# Reshaping a nanobody against a Desulfurococcus amylolyticus protein

The starting design is a 115-residue nanobody that rests all three of its CDR loops, and part of its framework, against a putative DNA-binding protein from Desulfurococcus amylolyticus. Nothing here comes from a binding experiment: structures and outcomes are all computed.

Target: MNGFKGHGCRKGWRGGRPPVPRRVEFFYGNIVFIPSTLYFQHSVFNGIVLFHDELEAFRLAYLEGLNVREASARMNVSEATYWRILDSARRKIAEALAYTKPIIILPREPPRETPPDIEGDEKKS

Starting nanobody: QVQLQESGGGLVQAGGSLRLSCAVSGISVSSLINYWYRQAPGKQRELVAIIFLRGVLWYADSAKGRFTISRDNTKNTVYLQMDNLKPEDTAVYYCNAYRRKRYYWGQGTQVTVSS

Predicted complex (target, then binder):
Amino acid sequence: MNGFKGHGCRKGWRGGRPPVPRRVEFFYGNIVFIPSTLYFQHSVFNGIVLFHDELEAFRLAYLEGLNVREASARMNVSEATYWRILDSARRKIAEALAYTKPIIILPREPPRETPPDIEGDEKKS
Amino acid sequence: QVQLQESGGGLVQAGGSLRLSCAVSGISVSSLINYWYRQAPGKQRELVAIIFLRGVLWYADSAKGRFTISRDNTKNTVYLQMDNLKPEDTAVYYCNAYRRKRYYWGQGTQVTVSS
């Protein structure tokens, strides 16, 4: 929402900094980890969603061993924001493991459009 | 060709119920991960509920205890039962499916909840 009807005449941006997207460098799929004790039951299970950005924060902290300054820079977020993402990831993982819940891995915002066609046609020349 | 078609939206008073349907053609619904999203005017699309293979479910906090996602493999249809509806639930609801790195979207169905 931005009624810029004049063209740039004056103006700096004044309402604060525009949002920037969180960077997620790793490709994560849409997958689910199902505890084996639940897999063979004929029941419905409530899972815990761990978004790709949360999993990225977790990976940077514990597999790459980055500190908050380094990891937040890698994700293009503030240190405070990185800490909140990591804290959320840790709480979700703890809940899933302690209470035997499936962990669902998803992007926070999936594509709005179907990706370009990959029907395997195609002999392109 | 995979197609998804939503139905069941409409106008309902607060406290009422609606059942949304998403009819799937071109592929078995049992091979899909199915999602319900919604988008209120002026807001970004938000995830409401998921049904995964093998019966794993997820609900957004705003939907827990009021909404139920389910699947009927015989009718190749995904449902979203919405109970105790609130004006804040007013939105276009979209059925979405994911399989093998591809997303499939329906056209959306309007839900309007009056107070």
């Amino acid at each position: 929402m931005n009624g810029f009807k004049g063209h740039g005449c004056r103006k700096g941006w004044r309402g604060g900094r525009p949002p920037v997207p969180r960077r997620v460098e790793f490709f994560y799929g849409n997958i689910v980890f199902i505890p084996s004790t639940l897999y063979f039951q004929h029941s419905v299970f409530n899972g815990i969603v761990l978004f790709h950005d949360e999993l990225e924060a977790f990976r940077l902290a514990y597999l790459e061993g980055l500190n908050v300054r380094e990891a937040s820079a890698r994700m293009n977020v503030s240190e405070a924001t990185y800490w909140r993402i990591l804290d959320s990831a840790r709480r979700k993982i703890a809940e899933a493991l302690a209470y035997t819940k499936p962990i669902i891995i998803l992007p926070r915002e999936p594509p709005r459009e179907t990706p370009p066609d990959i029907e395997g046609d195609e002999k392109k020349s | 060709q995979v197609q998804l078609q939503e139905s069941g939206g409409g106008l309902v008073q607060a406290g009422g119920s609606l059942r949304l349907s998403c009819a799937v053609s071109g592929i078995s619904v049992s091979s899909l991960i199915n999602y319900w999203y919604r988008q209120a005017p002026g807001k970004q699309r938000e995830l409401v509920a998921i049904i995964f293979l093998r019966g794993v479910l997820w609900y957004a906090d705003s939907a827990k205890g009021r909404f139920t996602i389910s699947r009927d493999n015989t009718k190749n249809t995904v449902y979203l039962q919405m109970d105790n509806l609130k004006p804040e639930d007013t939105a276009v609801y979209y059925c979405n499916a994911y399989r093998r790195k591809r997303y499939y979207w329906g056209q959306g169905t309007q839900v309007t909840v009056s107070s």

Residues are numbered sequentially along each chain, without an antibody numbering scheme.

In the binder's CDR2, F52, V56 and W58 cover a hydrophobic stretch of the target that includes V32, V49 and I104, while the loop's backbone hydrogen bonds to target F45 and G47. Binder Y35 and Y103 both hydrogen bond to target N30, and the framework's Y37 and W105 meet the target loop from P110 to R112.

Each round makes one swap in the template, meaning the best design so far.

## 1. What does Y35F do in CDR1?

Y35F ranks about level with the starting design, which remains the template. Removing the hydroxyl costs the hydrogen bond to target N30, but the ring still rests against target L106. That bond appears to be dispensable here.

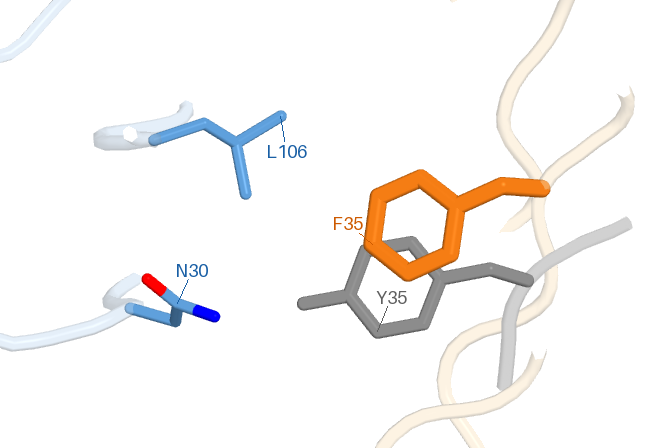
Y35F beside target N30 and L106, with the old side chain in gray, the new one in orange and target residues in blue. Here and below, any dashes link polar atoms that lie close in one sampled model; the text counts only contacts that most of the models share.

## 2. How does V56A fare in CDR2?

V56A is predicted to bind about as well and is not kept. Valine contacts target I34, P102 and I104; with alanine, the pose shifts and the smaller side chain meets target F45 instead. Binder F52 and W58 also reach F45, which may make up for the lost packing.

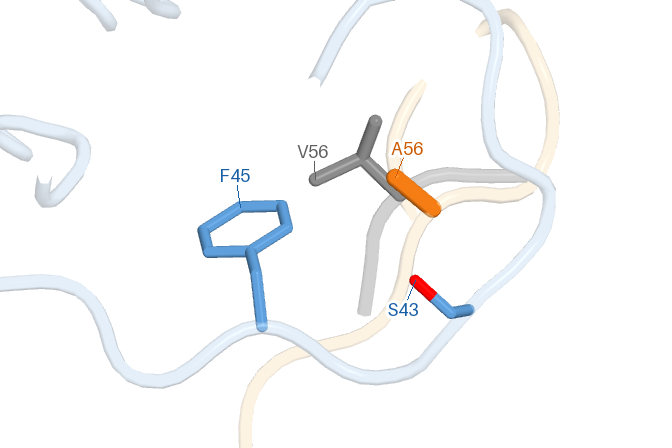
V56A near target S43 and F45, with the old binder laid onto the new pose.

## 3. What comes of Y59L?

Y59L makes little difference to the prediction, so the template stands. This CDR2 tyrosine only grazes target N46, and leucine finds no lasting partner. A salt bridge appears between binder R102 and target E122, without evident benefit.

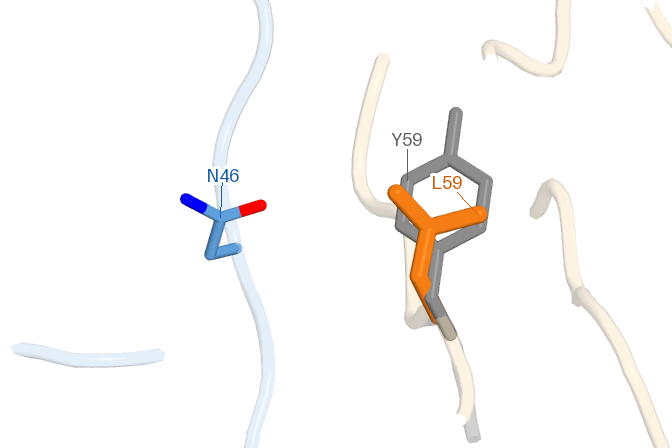
Y59L shown with target N46.

## 4. What happens with I33Q?

I33Q comes out ahead in the prediction and becomes the template. Isoleucine at this CDR1 position hardly reaches target N30, and its hydrocarbon side chain cannot hydrogen bond. Glutamine carries an amide on a longer arm and bonds to the backbone of N30. That polar match is the likely source of the gain, though binder R54 also picks up contact with target I34.

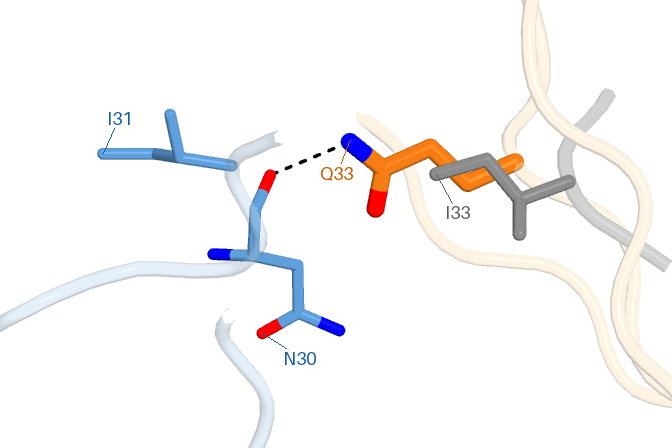
I33Q alongside target N30 and I31.

## 5. How does the design respond to R54G?

R54G ranks much like the new template and is left behind. The CDR2 arginine lies against target I34 and Y39 and hydrogen bonds to the latter, whereas glycine holds no steady contact. Either those interactions are worth little in this pose, or new contacts from binder Y103 to target P107 and P110 offset their loss.

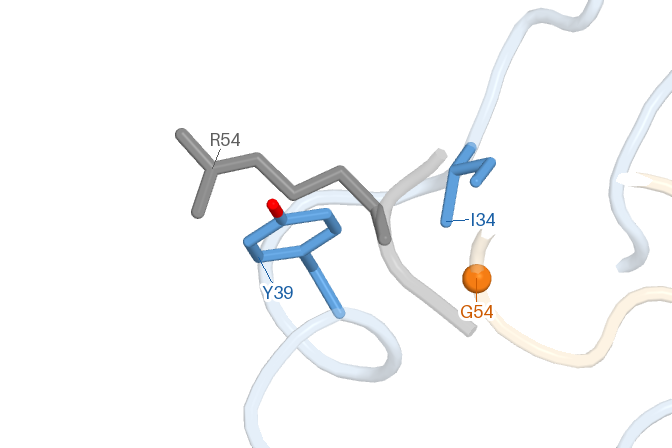
R54G with target I34 and Y39.

## 6. What does N96S change?

With N96S, predicted binding is about the same, and the template keeps its asparagine. This CDR3 residue only brushes target P111, and the shorter serine has no stable contact. Nearby, binder R45 gains a hydrogen bond to the backbone of target P110 while binder W105 loses packing against target P111, with no clear net effect.

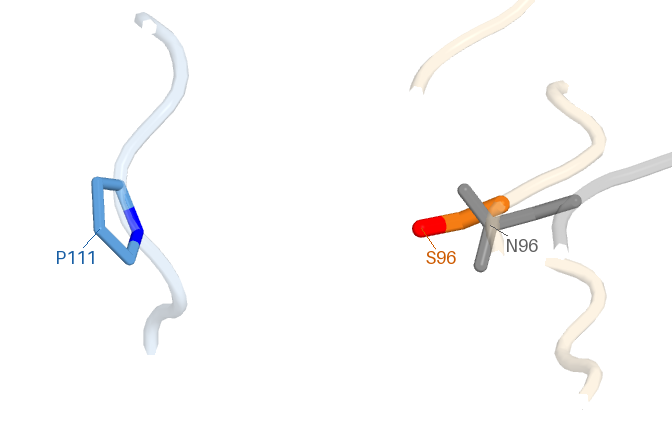
N96S shown with target P111.

## 7. Where does Y98F rank?

Y98F ends up roughly even with the template and is not adopted. Both rings lean on target N30 from CDR3, suggesting that the tyrosine hydroxyl adds little at this stage.

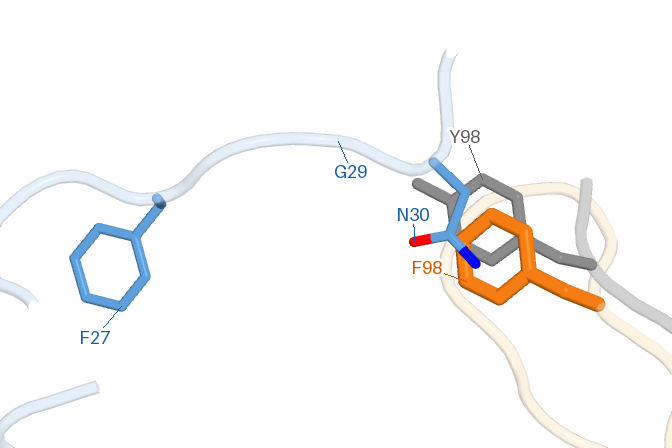
Y98F near target F27, G29 and N30.

## 8. What is the effect of Y103K?

Y103K is a far poorer predicted binder and is discarded. The CDR3 tyrosine hydrogen bonds to target N30 and sits against target P111. With lysine, the nanobody cannot be placed reliably, so there are no new contacts to interpret. Aromatic rings pack well against proline, and a flexible, charged chain probably cannot supply the same flat surface.

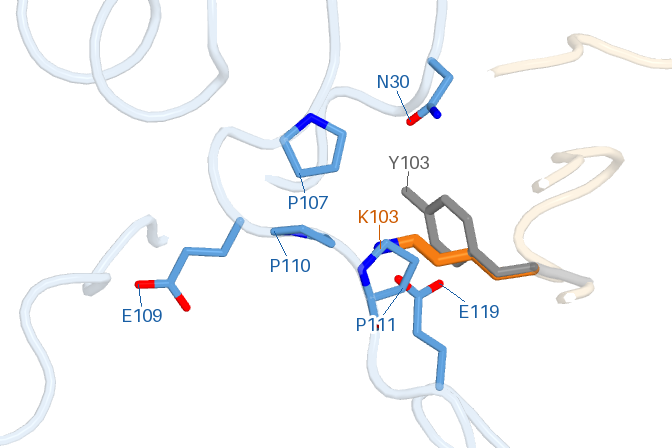
Y103K laid onto the earlier design's pose, with target N30, P107, E109, P110, P111 and E119.

## 9. How does L53I compare?

L53I leaves the ranking essentially unchanged, and leucine stays. Both isomers make only glancing contact with target I34 from CDR2, so moving the side chain's branch point seems to have little to act on.

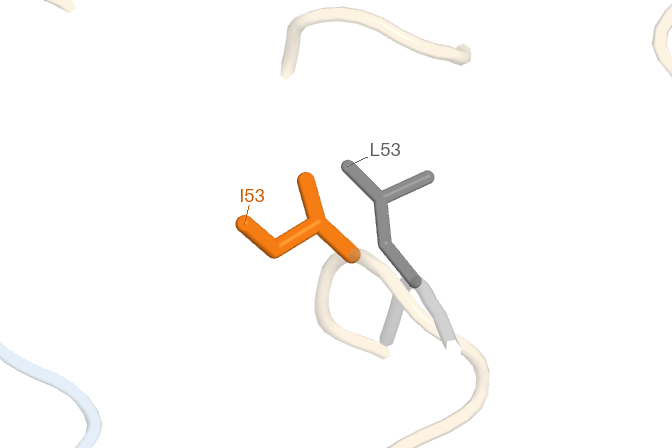
A close-up of the L53I swap.

## 10. What follows from Y98N?

Y98N is predicted to bind about as well as the template, which is retained. The ring's packing against target N30 dwindles to a faint touch from asparagine. Together with round 7, this suggests that position 98 needs neither hydroxyl nor ring in this pose.

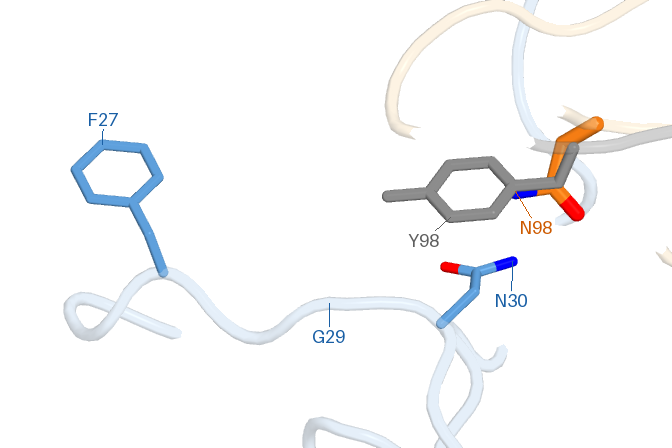
Y98N near target F27, G29 and N30.

## 11. What does L57Y do in CDR2?

L57Y is a comparable predicted binder and is not carried forward. Tyrosine keeps leucine's contact with target V44 and extends it to F45 and N46. The backbone hydrogen bonds to target F45 and G47 persist with either residue, and may matter more than the extra side-chain surface.

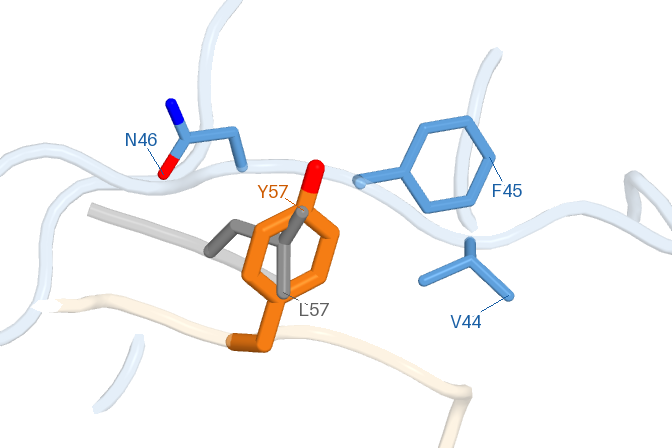
L57Y beside target V44, F45 and N46.

## 12. How does G55S fare?

G55S ranks far better and becomes the template, with Q33 carried along. Glycine makes a backbone hydrogen bond to target F45. Serine instead rests against F45 and hydrogen bonds to the backbone of target Q41, and the pose shifts.

Much of CDR2 changes partners. Binder L53 now meets target Y39, binder R54 gives up packing against target I34 and Y39 and hydrogen bonds to H42, and binder F52 leaves target I104. A small polar side chain suits a loop with exposed backbone, but the gain probably reflects this whole reseating as well as serine's own bond.

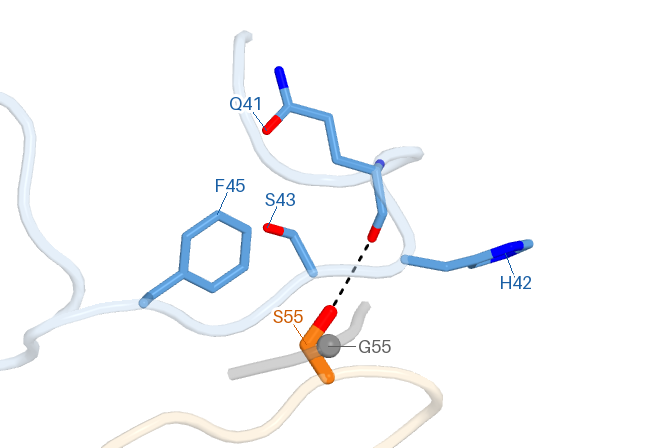
G55S with target Q41, H42, S43 and F45.

## 13. What happens with V56L?

V56L comes out behind in the prediction and is dropped. In the reseated loop, valine touches target V44 and pairs its backbone with target S43 and F45. Leucine loses that pairing and lies among target V32, F45, P102 and I104. Binder L57 is parted from V32 and I104, and binder S55 loses its bond to target Q41. The larger side chain seems to take its neighbor's place and pull the loop out of register.

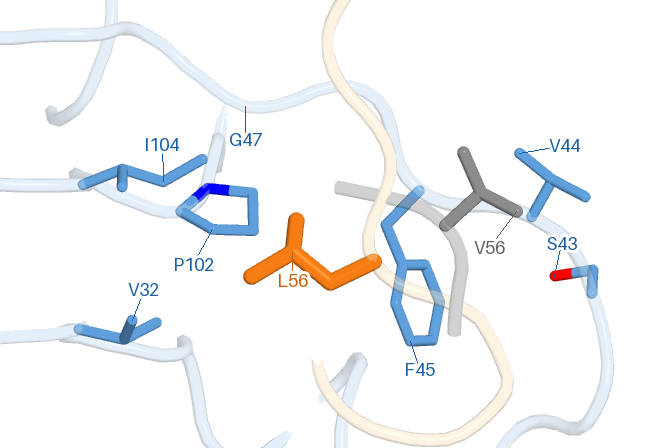
V56L among target V32, S43, V44, F45, G47, P102 and I104.

## 14. What comes of R54P?

R54P is predicted to bind far worse, so arginine stays. Its hydrogen bond and packing with target H42 vanish, and proline merely skims target V44. The pose shifts, breaking the bonds from binder S55 to target Q41 and from binder V56 to target S43.

Glycine is tolerated here in round 5, but in the earlier pose. The H42 contact may matter now, or proline's rigid backbone may distort the loop; this round cannot separate the two.

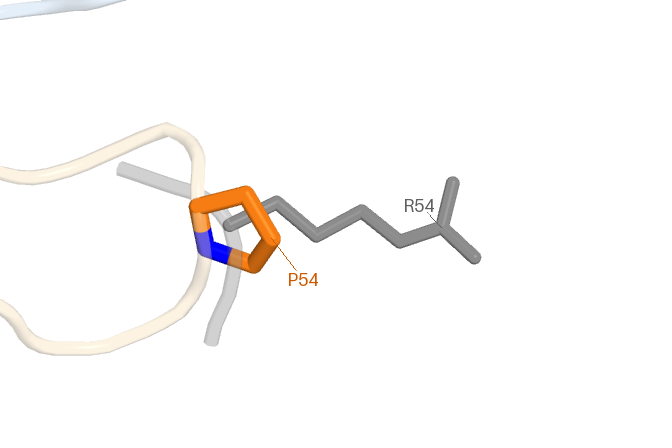
R54P, with the old binder laid onto the new pose.

## 15. Where does the reversal Q33I rank?

Q33I ranks worse, and the template keeps glutamine. Isoleucine finds target V32 but gives up the packing and backbone hydrogen bond at target N30, and binder Y98 loses its own bond to that backbone. Glutamine's predicted advantage therefore holds with either glycine or serine at position 55.

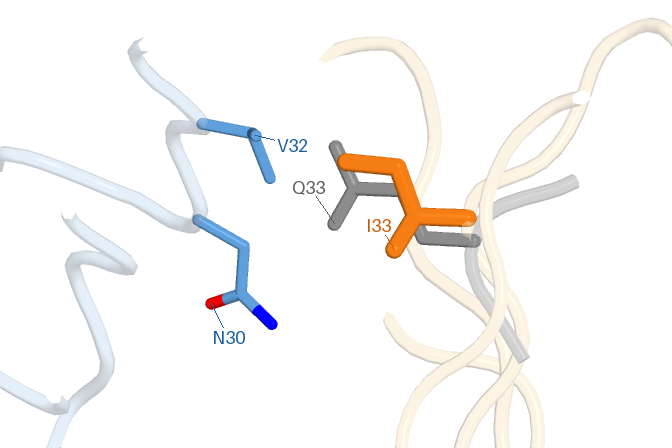
Q33I beside target N30 and V32.

## 16. What is the effect of F52S?

F52S makes a poorer predicted binder and is set aside. The CDR2 phenylalanine covers target V32 and I34, while serine scarcely reaches V32. The pose moves, separating binder L53 from target Y39 and binder R54 from target H42. A large nonpolar group probably both covers this hydrophobic patch and steadies the residues that follow it.

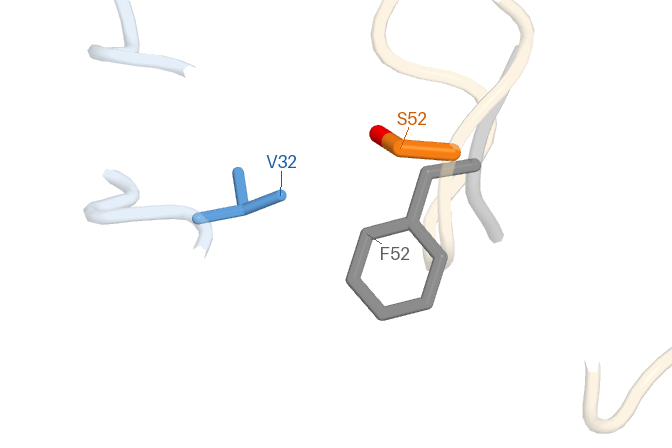
F52S near target V32, with the old binder laid onto the new pose.

## 17. How does Y35W compare?

Y35W falls behind in the prediction and is not kept. Tryptophan lies against target N30 but loses tyrosine's hydrogen bond to it, along with the contact to target L106. Binder Q33 gains a bond to N30, while binder Y98 loses its bond to the N30 backbone. Since phenylalanine manages without the hydroxyl in round 1, albeit on an earlier template, the lost L106 contact or the added bulk is the likelier cause.

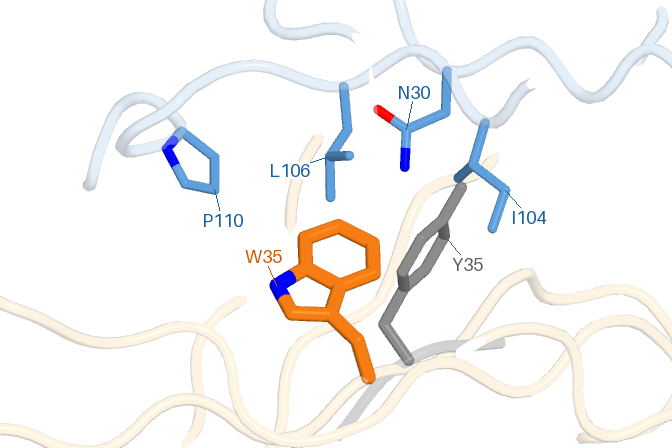
Y35W with target N30, I104, L106 and P110.

## The resulting design

The best design overall is I33Q+G55S, the template from round 12. It is predicted to bind far better than the starting nanobody, and its interface is modelled with confidence.

Final nanobody: QVQLQESGGGLVQAGGSLRLSCAVSGISVSSLQNYWYRQAPGKQRELVAIIFLRSVLWYADSAKGRFTISRDNTKNTVYLQMDNLKPEDTAVYYCNAYRRKRYYWGQGTQVTVSS

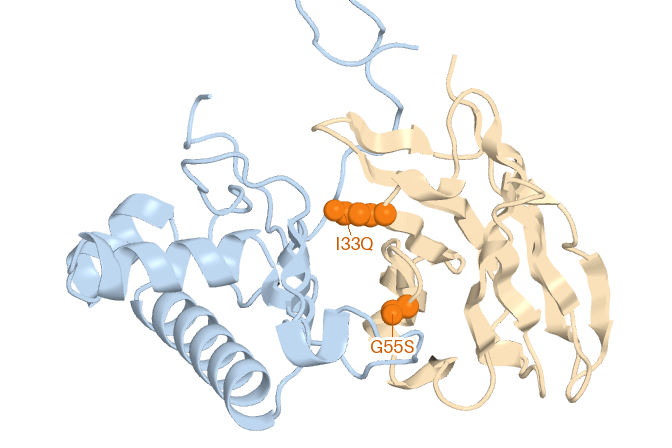
The whole final complex, with the target in pale blue, the binder in pale orange and the side chains changed by I33Q+G55S as orange spheres.

## What this target wants from a binder

The predictions favor polar side chains that reach exposed target backbone: glutamine at binder position 33 for target N30, and serine at 55 for target Q41. Around that serine, they favor a CDR2 that holds its register, with a large hydrophobic residue at 52 over target V32 and I34, arginine at 54 beside target H42, and a compact valine at 56 whose backbone pairs with target S43 and F45.

Elsewhere, aromatic rings carry much of the modelled interface. Binder Y103 spans target N30 and the prolines P110 and P111, and a ring the size of tyrosine or phenylalanine at binder position 35 suits target L106. The framework's Y37 and W105 also meet the proline-rich loop, though no swap tests them.

Binder positions 53, 57, 59, 96 and 98 tolerate the swaps tried, but all of those precede the reseating of CDR2, so that freedom may not carry over. The predictions argue against extra bulk at 35 or 56, isoleucine at 33, a small polar residue at 52 and, most strongly, proline at 54 or lysine at 103.